# Antibody Fv design against the y4dJ regulator

The binder covered a mostly helical surface of the target, where leucine, isoleucine and tyrosine side chains lay among charged residues and exposed loop backbone. The target was y4dJ, an uncharacterized HTH-type transcriptional regulator from Sinorhizobium fredii.

Target sequence: MDMRKLVGSNFARLRREKGLTQEEVEARSGFSQQYLSSLERGRRNPTVITLYELAQALGVSHVELVTPTDETPFGTR

Starting Fv: VH: QVQLQESGPGLVKPSQTLSLTCSFSGFSLSTFIYNAGWIRQPSGKGLEWLAYIGWKDRKRYNPSLKSRLTISKDTSKNQVSLKITSVTAADTAVYFCARTRPNYFDYWGQGTLVTVSS VL: DIQMTQSTSSLSASVGDRVTITCRASQRINDFLAWYQQKPGKAVKLLIYYADKLQSGVPSRFSGSGSGTDYTLTISSLQQEDFATYFCQQDLSTPWTFGQGTKLEIK

The predicted pose of the binder on its target:
């Protein structure tokens, strides 16, 4: 499991679910669009503190950023 | 217990620089979770966000006042300061400091009135 | 800039009443909205964040609702201490902007 790709894909998914563009996340948080783009492509290895800040920028728990996307609720699949 | 206390000059003459300080207790400004900002309220009017300073001294300013505003943080004193240059009567207001997480203000000071008058 | 409008500048109500206060954004804000209470001589108090999340220590008679551009603060049974001015704030993007306030007065 590549944790950077996991975090990046989760960030992109959660950002879109919140209806946020990378530009809007930059405006909310101060993370540059360049940083966010690299993060979403799995090219950043954020510290634990940065991971928490990224989650706060989206209004989600940092746990959601590290949860594998393949988890299936009971009774589906 | 989280407390914020504004300190300001009370009265400032037009064209001078207004300086404000906010002292924090009950938490540390050196933690990554908590940031600080300034909001003002002219008499009988709404709230206007002025500035924000975050972790690693990331600063944001209201664009309508950006050229006149400077926010700074002194973590050793647990204080945040705001300067507004070239003040006019339009800068007369109650000035609040507040803690942010990161974009809403979860604790506020009581405010300090600043009057700009000759 | 996102403009926040509270169309009602004041409301009169009695203790025990259910009160609603509305707030409209000039564009979508995707639930990035907070509500504040302001009383004379006291620090401003956060009530609601992310449109419907109750801040710790705020009584459960306060609730938030809405989506998109239209949001509501509700006080289910008004208490004496609830007579105050209420502001909404969008926290989607800078500059962070506030509604002009709704003053809740004793009828």

All structures and outcomes here were computed predictions, and none was measured at the bench. Residues are numbered sequentially along each chain, not by an antibody scheme.

At the start, heavy Phe32, Ile33 and Trp55 together covered target Ile49, Tyr52 and Glu53. Light Phe32 lay against target Lys18, Leu20 and Arg28, and light Asp91 formed a salt bridge with that arginine.

## Variant 1

Heavy Trp55 to Tyr, heavy Asn103 to Glu, light Arg28 to Lys and light Leu92 to Glu made the modelled interaction far weaker than at the start. Heavy Trp55 had rested on target Ile49 and Glu53, and light Leu92 had grazed target Leu20, Glu24 and Arg28. The variant could not be placed reliably, so repulsion between light Glu92 and target Glu24 was only one possible cause.

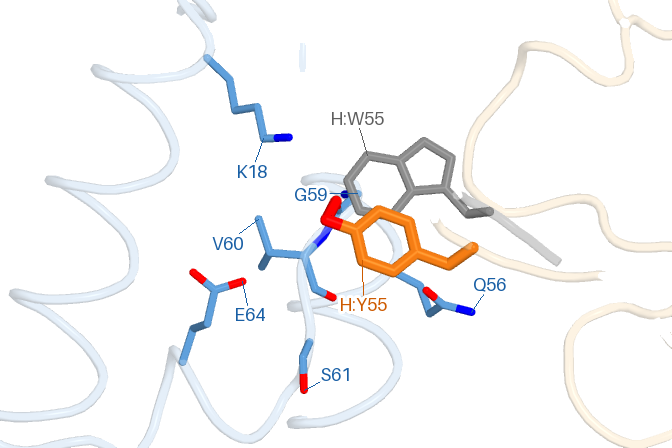
Heavy Trp55 to Tyr, with the old binder overlaid on the new pose, the old side chain gray, the new one orange and target residues including Lys18, Gln56 and Gly59 blue. Each close-up shows one of several predicted models, with close polar atoms joined by dashes; the text goes by what most predictions agree on, which may be fewer bonds.

## Variant 2

With heavy Arg60 to His, light Asp91 to Asn and light Thr94 to Phe, the modelled interaction weakened. Heavy Arg60 had hydrogen-bonded to the backbone of target Ala27, which light Thr94 brushed. Neutralizing light Asp91 may also have cost attraction to target Arg28, but the new pose was too uncertain to tell.

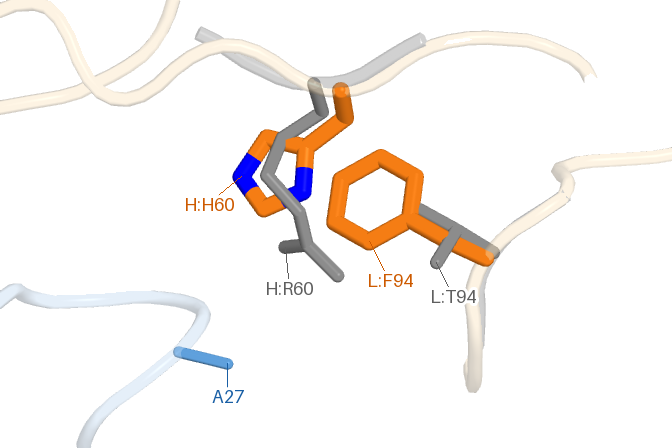
Heavy Arg60 to His and light Thr94 to Phe with target Ala27, the old binder overlaid on the new pose.

## Variant 3

Heavy Pro102 to Tyr left the modelled interaction about the same. The CDR-H3 tyrosine still lay on target Gln56 and also reached Gly59, while heavy Phe32 and Trp55 gained packing. The salt bridge from light Asp91 to target Arg28 disappeared, perhaps offsetting these gains. The starting design was retained.

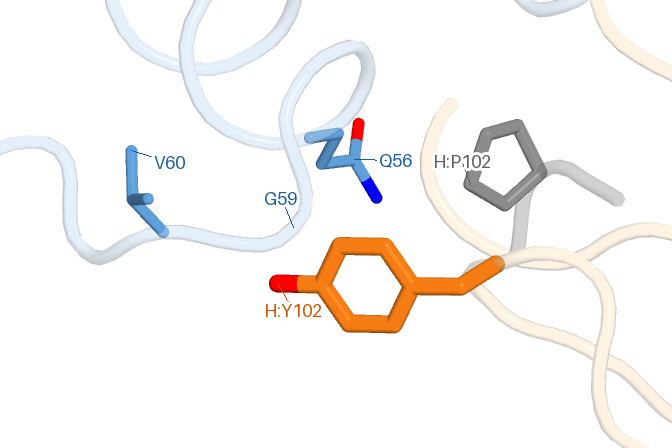
Heavy Pro102 to Tyr beside target Gln56, Gly59 and Val60.

## Variant 4

Heavy Pro102 to Ser and light Leu92 to Met strengthened the modelled interaction, and both were kept. In CDR-L3, methionine settled against target Leu20 and Glu24, which leucine had only grazed, suggesting that a longer, flexible side chain fitted better. The serine touched target Gln56 less than proline had, and light Asp91 lost its salt bridge. Neither substitution was tested alone.

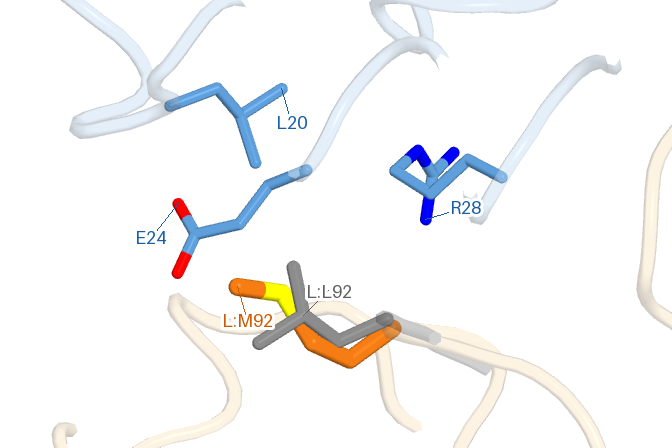
Light Leu92 to Met beside target Leu20, Glu24 and Arg28.

## Variant 5

Heavy Ile33 to Pro, light Asn30 to Lys and light Ser93 to Tyr gave a stronger modelled interaction, and this became the best design so far. In CDR-L1, light Lys30 kept a hydrogen bond to the backbone of target Gly19, lay along Leu20 and formed a salt bridge with Glu24, which light Arg28 stopped pairing with. Light Tyr93 covered target Ala27 and Arg28, where serine had scarcely reached. Heavy Pro33 stayed on target Tyr52, and light Tyr50 moved from target Lys18 to Gln56 and Gly59. The longer light-chain side chains plausibly helped, though their effects were not separated.

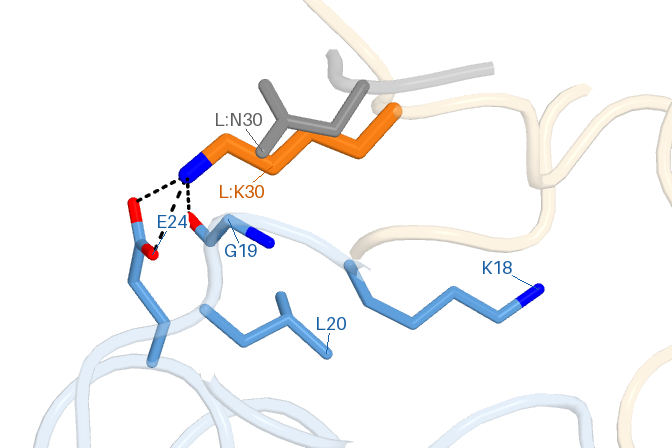
Light Asn30 to Lys beside target Lys18, Gly19, Leu20 and Glu24.

## Variant 6

After heavy Arg101 to Phe and light Phe32 to Ile, the modelled interaction was much weaker, and no dependable pose emerged. Heavy Arg101 had only skimmed target Tyr52 and Gln56, whereas light Phe32 had spanned target Leu20, Arg28, Leu58 and Gly59. Losing that broad, flat ring seemed the likelier cause.

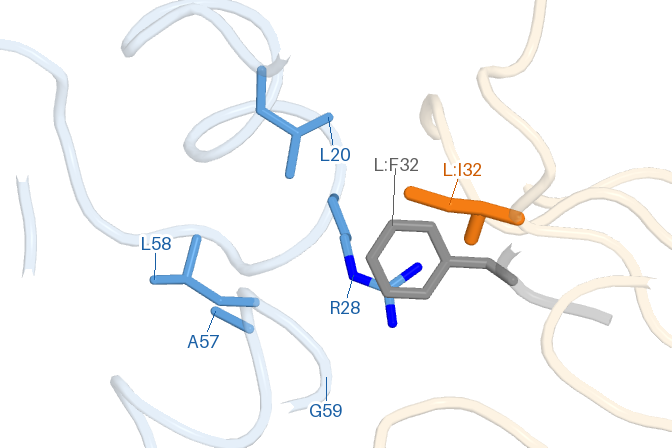
Light Phe32 to Ile with target Leu20, Arg28, Leu58 and Gly59.

## Variant 7

Heavy Phe32 to Leu, light Lys30 to Asn and light Met92 to Ala also weakened the modelled interaction sharply. Heavy Phe32 had covered target Ile49 and Tyr52, light Lys30 had paired with target Glu24, and the backbone of light Met92 had bonded to target Arg28. Shorter side chains and a lost charge may have loosened both sides of the interface, but the new contacts could not be assigned with confidence.

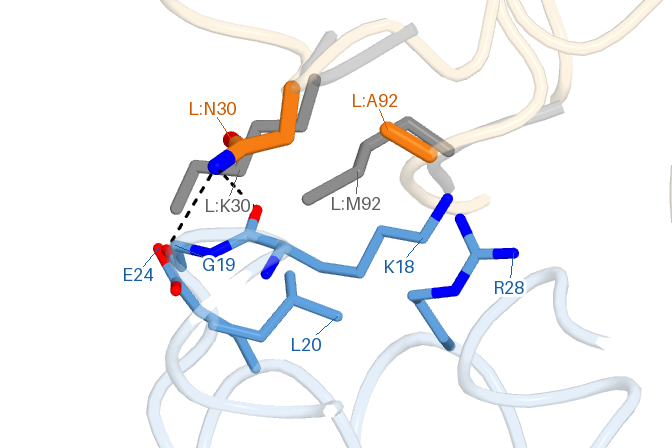
Light Lys30 to Asn and Met92 to Ala with target Gly19, Leu20, Glu24 and Arg28.

## Variant 8

In the heavy chain, Asn35 to Asp, Trp55 to Tyr, Lys56 to Gly and Arg60 to Leu made the modelled interaction stronger, and all were carried forward. The pose shifted. In CDR-H1, heavy Asp35 hydrogen-bonded to target Tyr52 and Gln56, where asparagine had made no lasting contact; a carboxylate is a good acceptor for hydroxyl and amide groups.

In CDR-H2, heavy Tyr55 lay on target Tyr52, whereas tryptophan had lain on Ile49. Heavy Gly56 just brushed target Ile49 and Glu53, and heavy Leu60 had no steady partner. Heavy Ser102 and light Tyr50 lost their hydrogen bonds to target Gln56. The regrouping around target Tyr52 may explain the gain, which belonged to the set as a whole.

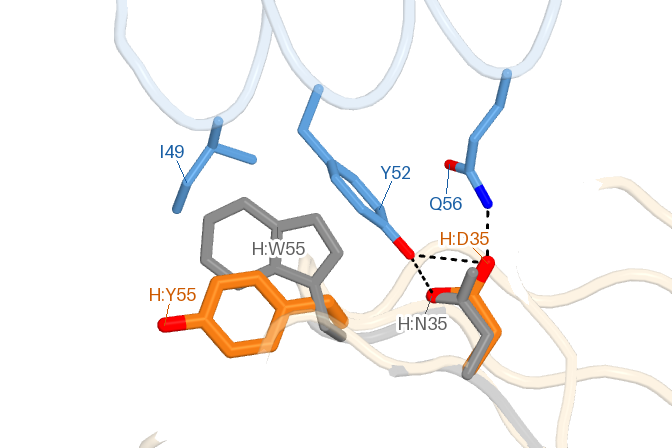
Heavy Asn35 to Asp and Trp55 to Tyr with target Ile49, Tyr52 and Gln56, the old binder overlaid on the new pose.

## Variant 9

Heavy Thr31 to Tyr, Arg101 to Asn and Tyr104 to Thr strengthened the modelled interaction slightly and were kept. Heavy positions 31 and 104 had no steady contact before or after, and position 101 traded packing on target Tyr52 for a faint touch on Gln56. The benefit may have been indirect: the backbone of heavy Ser102 gained a hydrogen bond to target Gln56 as heavy Tyr52 lost its own, and light Met92 settled on target Glu24.

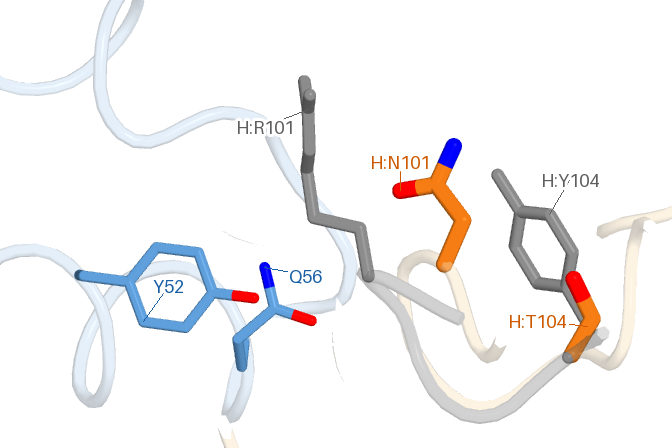
Heavy Arg101 to Asn and Tyr104 to Thr with target Tyr52 and Gln56.

## Variant 10

Heavy Thr100 to Ile gave a slightly stronger modelled interaction, making this the best design so far. Neither residue at this CDR-H3 position steadily touched the target, so the contacts did not explain the gain.

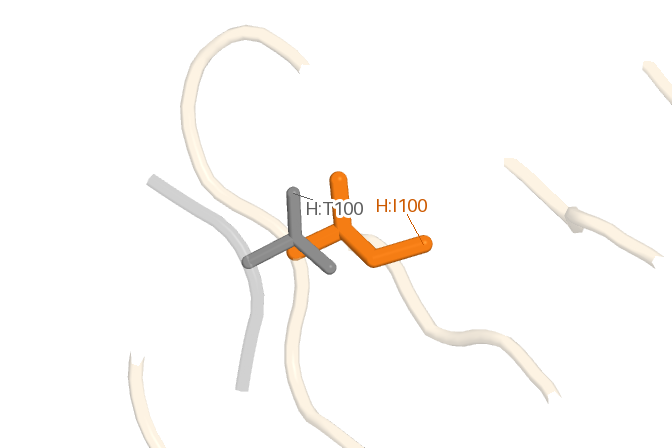
Heavy Thr100 to Ile, with no target residue near enough to draw.

## Variant 11

Reverting heavy Ser102 to Pro, light Met92 to Leu and light Tyr93 to Ser made the modelled interaction far weaker. Proline, which cannot donate a hydrogen bond, lost the one to target Gln56. Leucine gave up target Leu20, and serine gave up target Arg28. New polar contacts elsewhere, including a salt bridge from heavy Arg58 to target Glu53, apparently did not compensate.

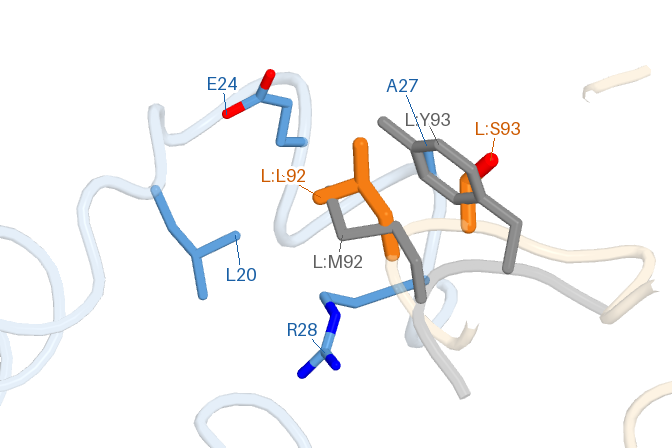
Light Met92 to Leu and Tyr93 to Ser beside target Leu20, Glu24, Ala27 and Arg28.

## Variant 12

Heavy Tyr31 to Lys and Asn101 to Arg left the modelled interaction essentially unchanged and were not adopted. Heavy position 31 still had no steady contact and position 101 still only grazed target Gln56, suggesting that both were peripheral.

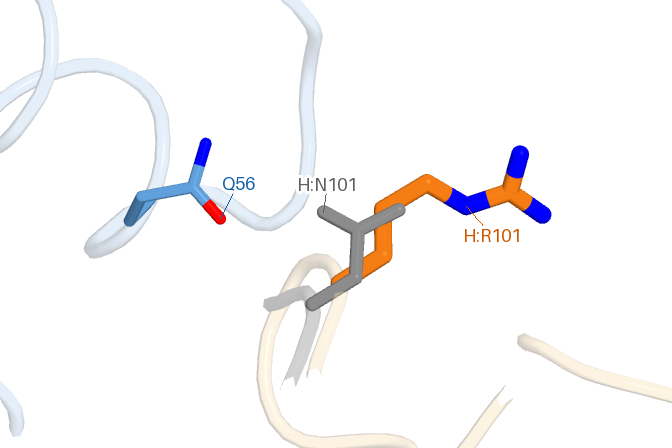
Heavy Asn101 to Arg near target Gln56.

## Variant 13

Heavy Gly56 to Tyr, on its own, greatly weakened the modelled interaction. The new ring lay on target Ile49 and Tyr52, but heavy Pro33, Asp35 and Tyr55 all lost their packing against that tyrosine. The added bulk probably crowded out better-placed neighbours.

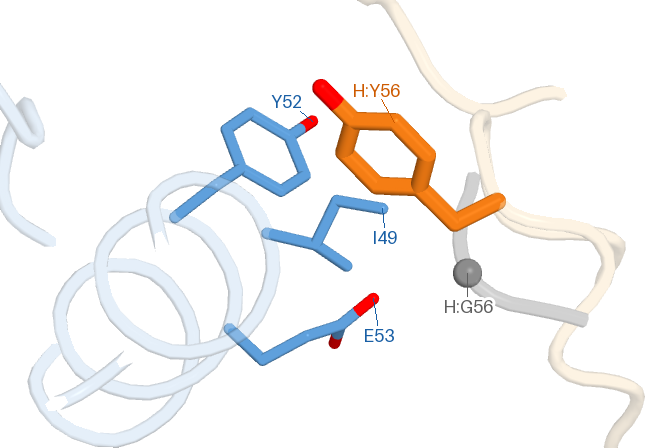
Heavy Gly56 to Tyr beside target Ile49, Tyr52 and Glu53.

## Variant 14

With heavy Pro33 to Ile, heavy Asn101 to Arg, light Lys30 to Asn and light Tyr93 to Pro, the modelled interaction became much weaker. The substituted heavy positions kept their contacts. Light Asn30 bonded to the backbone of target Lys18 and Gly19 but lost the salt bridge to Glu24, and light Pro93 hardly reached target Ala27 and Arg28. Heavy Asp35 and Tyr55 also came off target Tyr52. These losses seemingly outweighed new bonds to target Glu53.

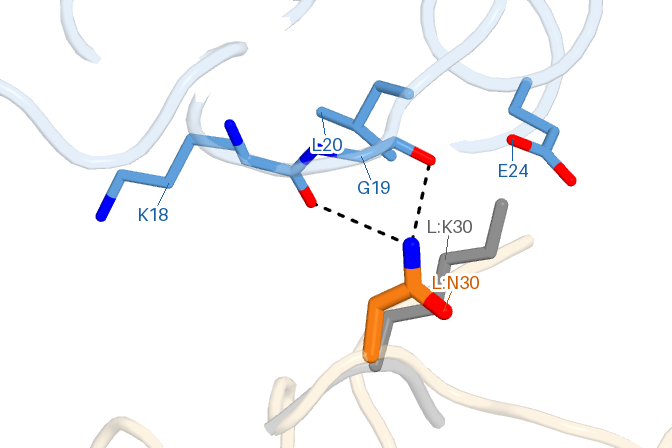
Light Lys30 to Asn beside target Lys18, Gly19, Leu20 and Glu24.

## The overall best design

Variant 10 was the best, combining the substitutions of variants 4, 5, 8, 9 and 10. Its interface was confidently predicted, and its modelled interaction was far stronger than that of the starting design.

Final Fv: VH: QVQLQESGPGLVKPSQTLSLTCSFSGFSLSYFPYDAGWIRQPSGKGLEWLAYIGYGDRKLYNPSLKSRLTISKDTSKNQVSLKITSVTAADTAVYFCARINSNTFDYWGQGTLVTVSS VL: DIQMTQSTSSLSASVGDRVTITCRASQRIKDFLAWYQQKPGKAVKLLIYYADKLQSGVPSRFSGSGSGTDYTLTISSLQQEDFATYFCQQDMYTPWTFGQGTKLEIK

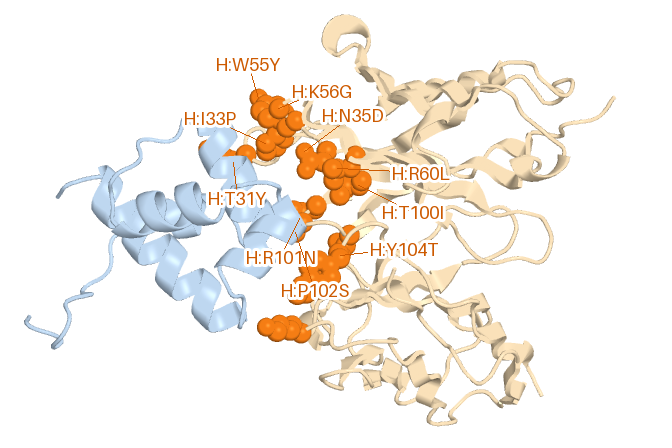
The whole final complex, with the target pale blue, the binder pale orange and side chains that differ from the start as orange spheres.

## What the predictions favored

On the light chain, the predictions favored a long positive side chain at position 30 for target Glu24, and an aromatic ring at 32 over target Lys18, Leu20 and Arg28. They also favored a flexible hydrophobic residue at light 92 against target Leu20 and a ring at light 93 over target Ala27 and Arg28. The backbone of light 91 and 92 held that arginine, while the original salt bridge to it was dispensable.

On the heavy chain, they favored enclosing target Tyr52 with proline at 33, a hydrogen-bond acceptor at 35 and tyrosine at 55, with glycine at 56 leaving room. Serine at heavy 102 supplied a hydrogen bond to target Gln56. Most of these preferences were inferred from grouped substitutions.

The predictions argued against a bulky ring at heavy 56 and against shortening the light-chain contact residues. Added contacts with target Ile49 or Glu53 did not rescue variants that had loosened the packing around target Tyr52.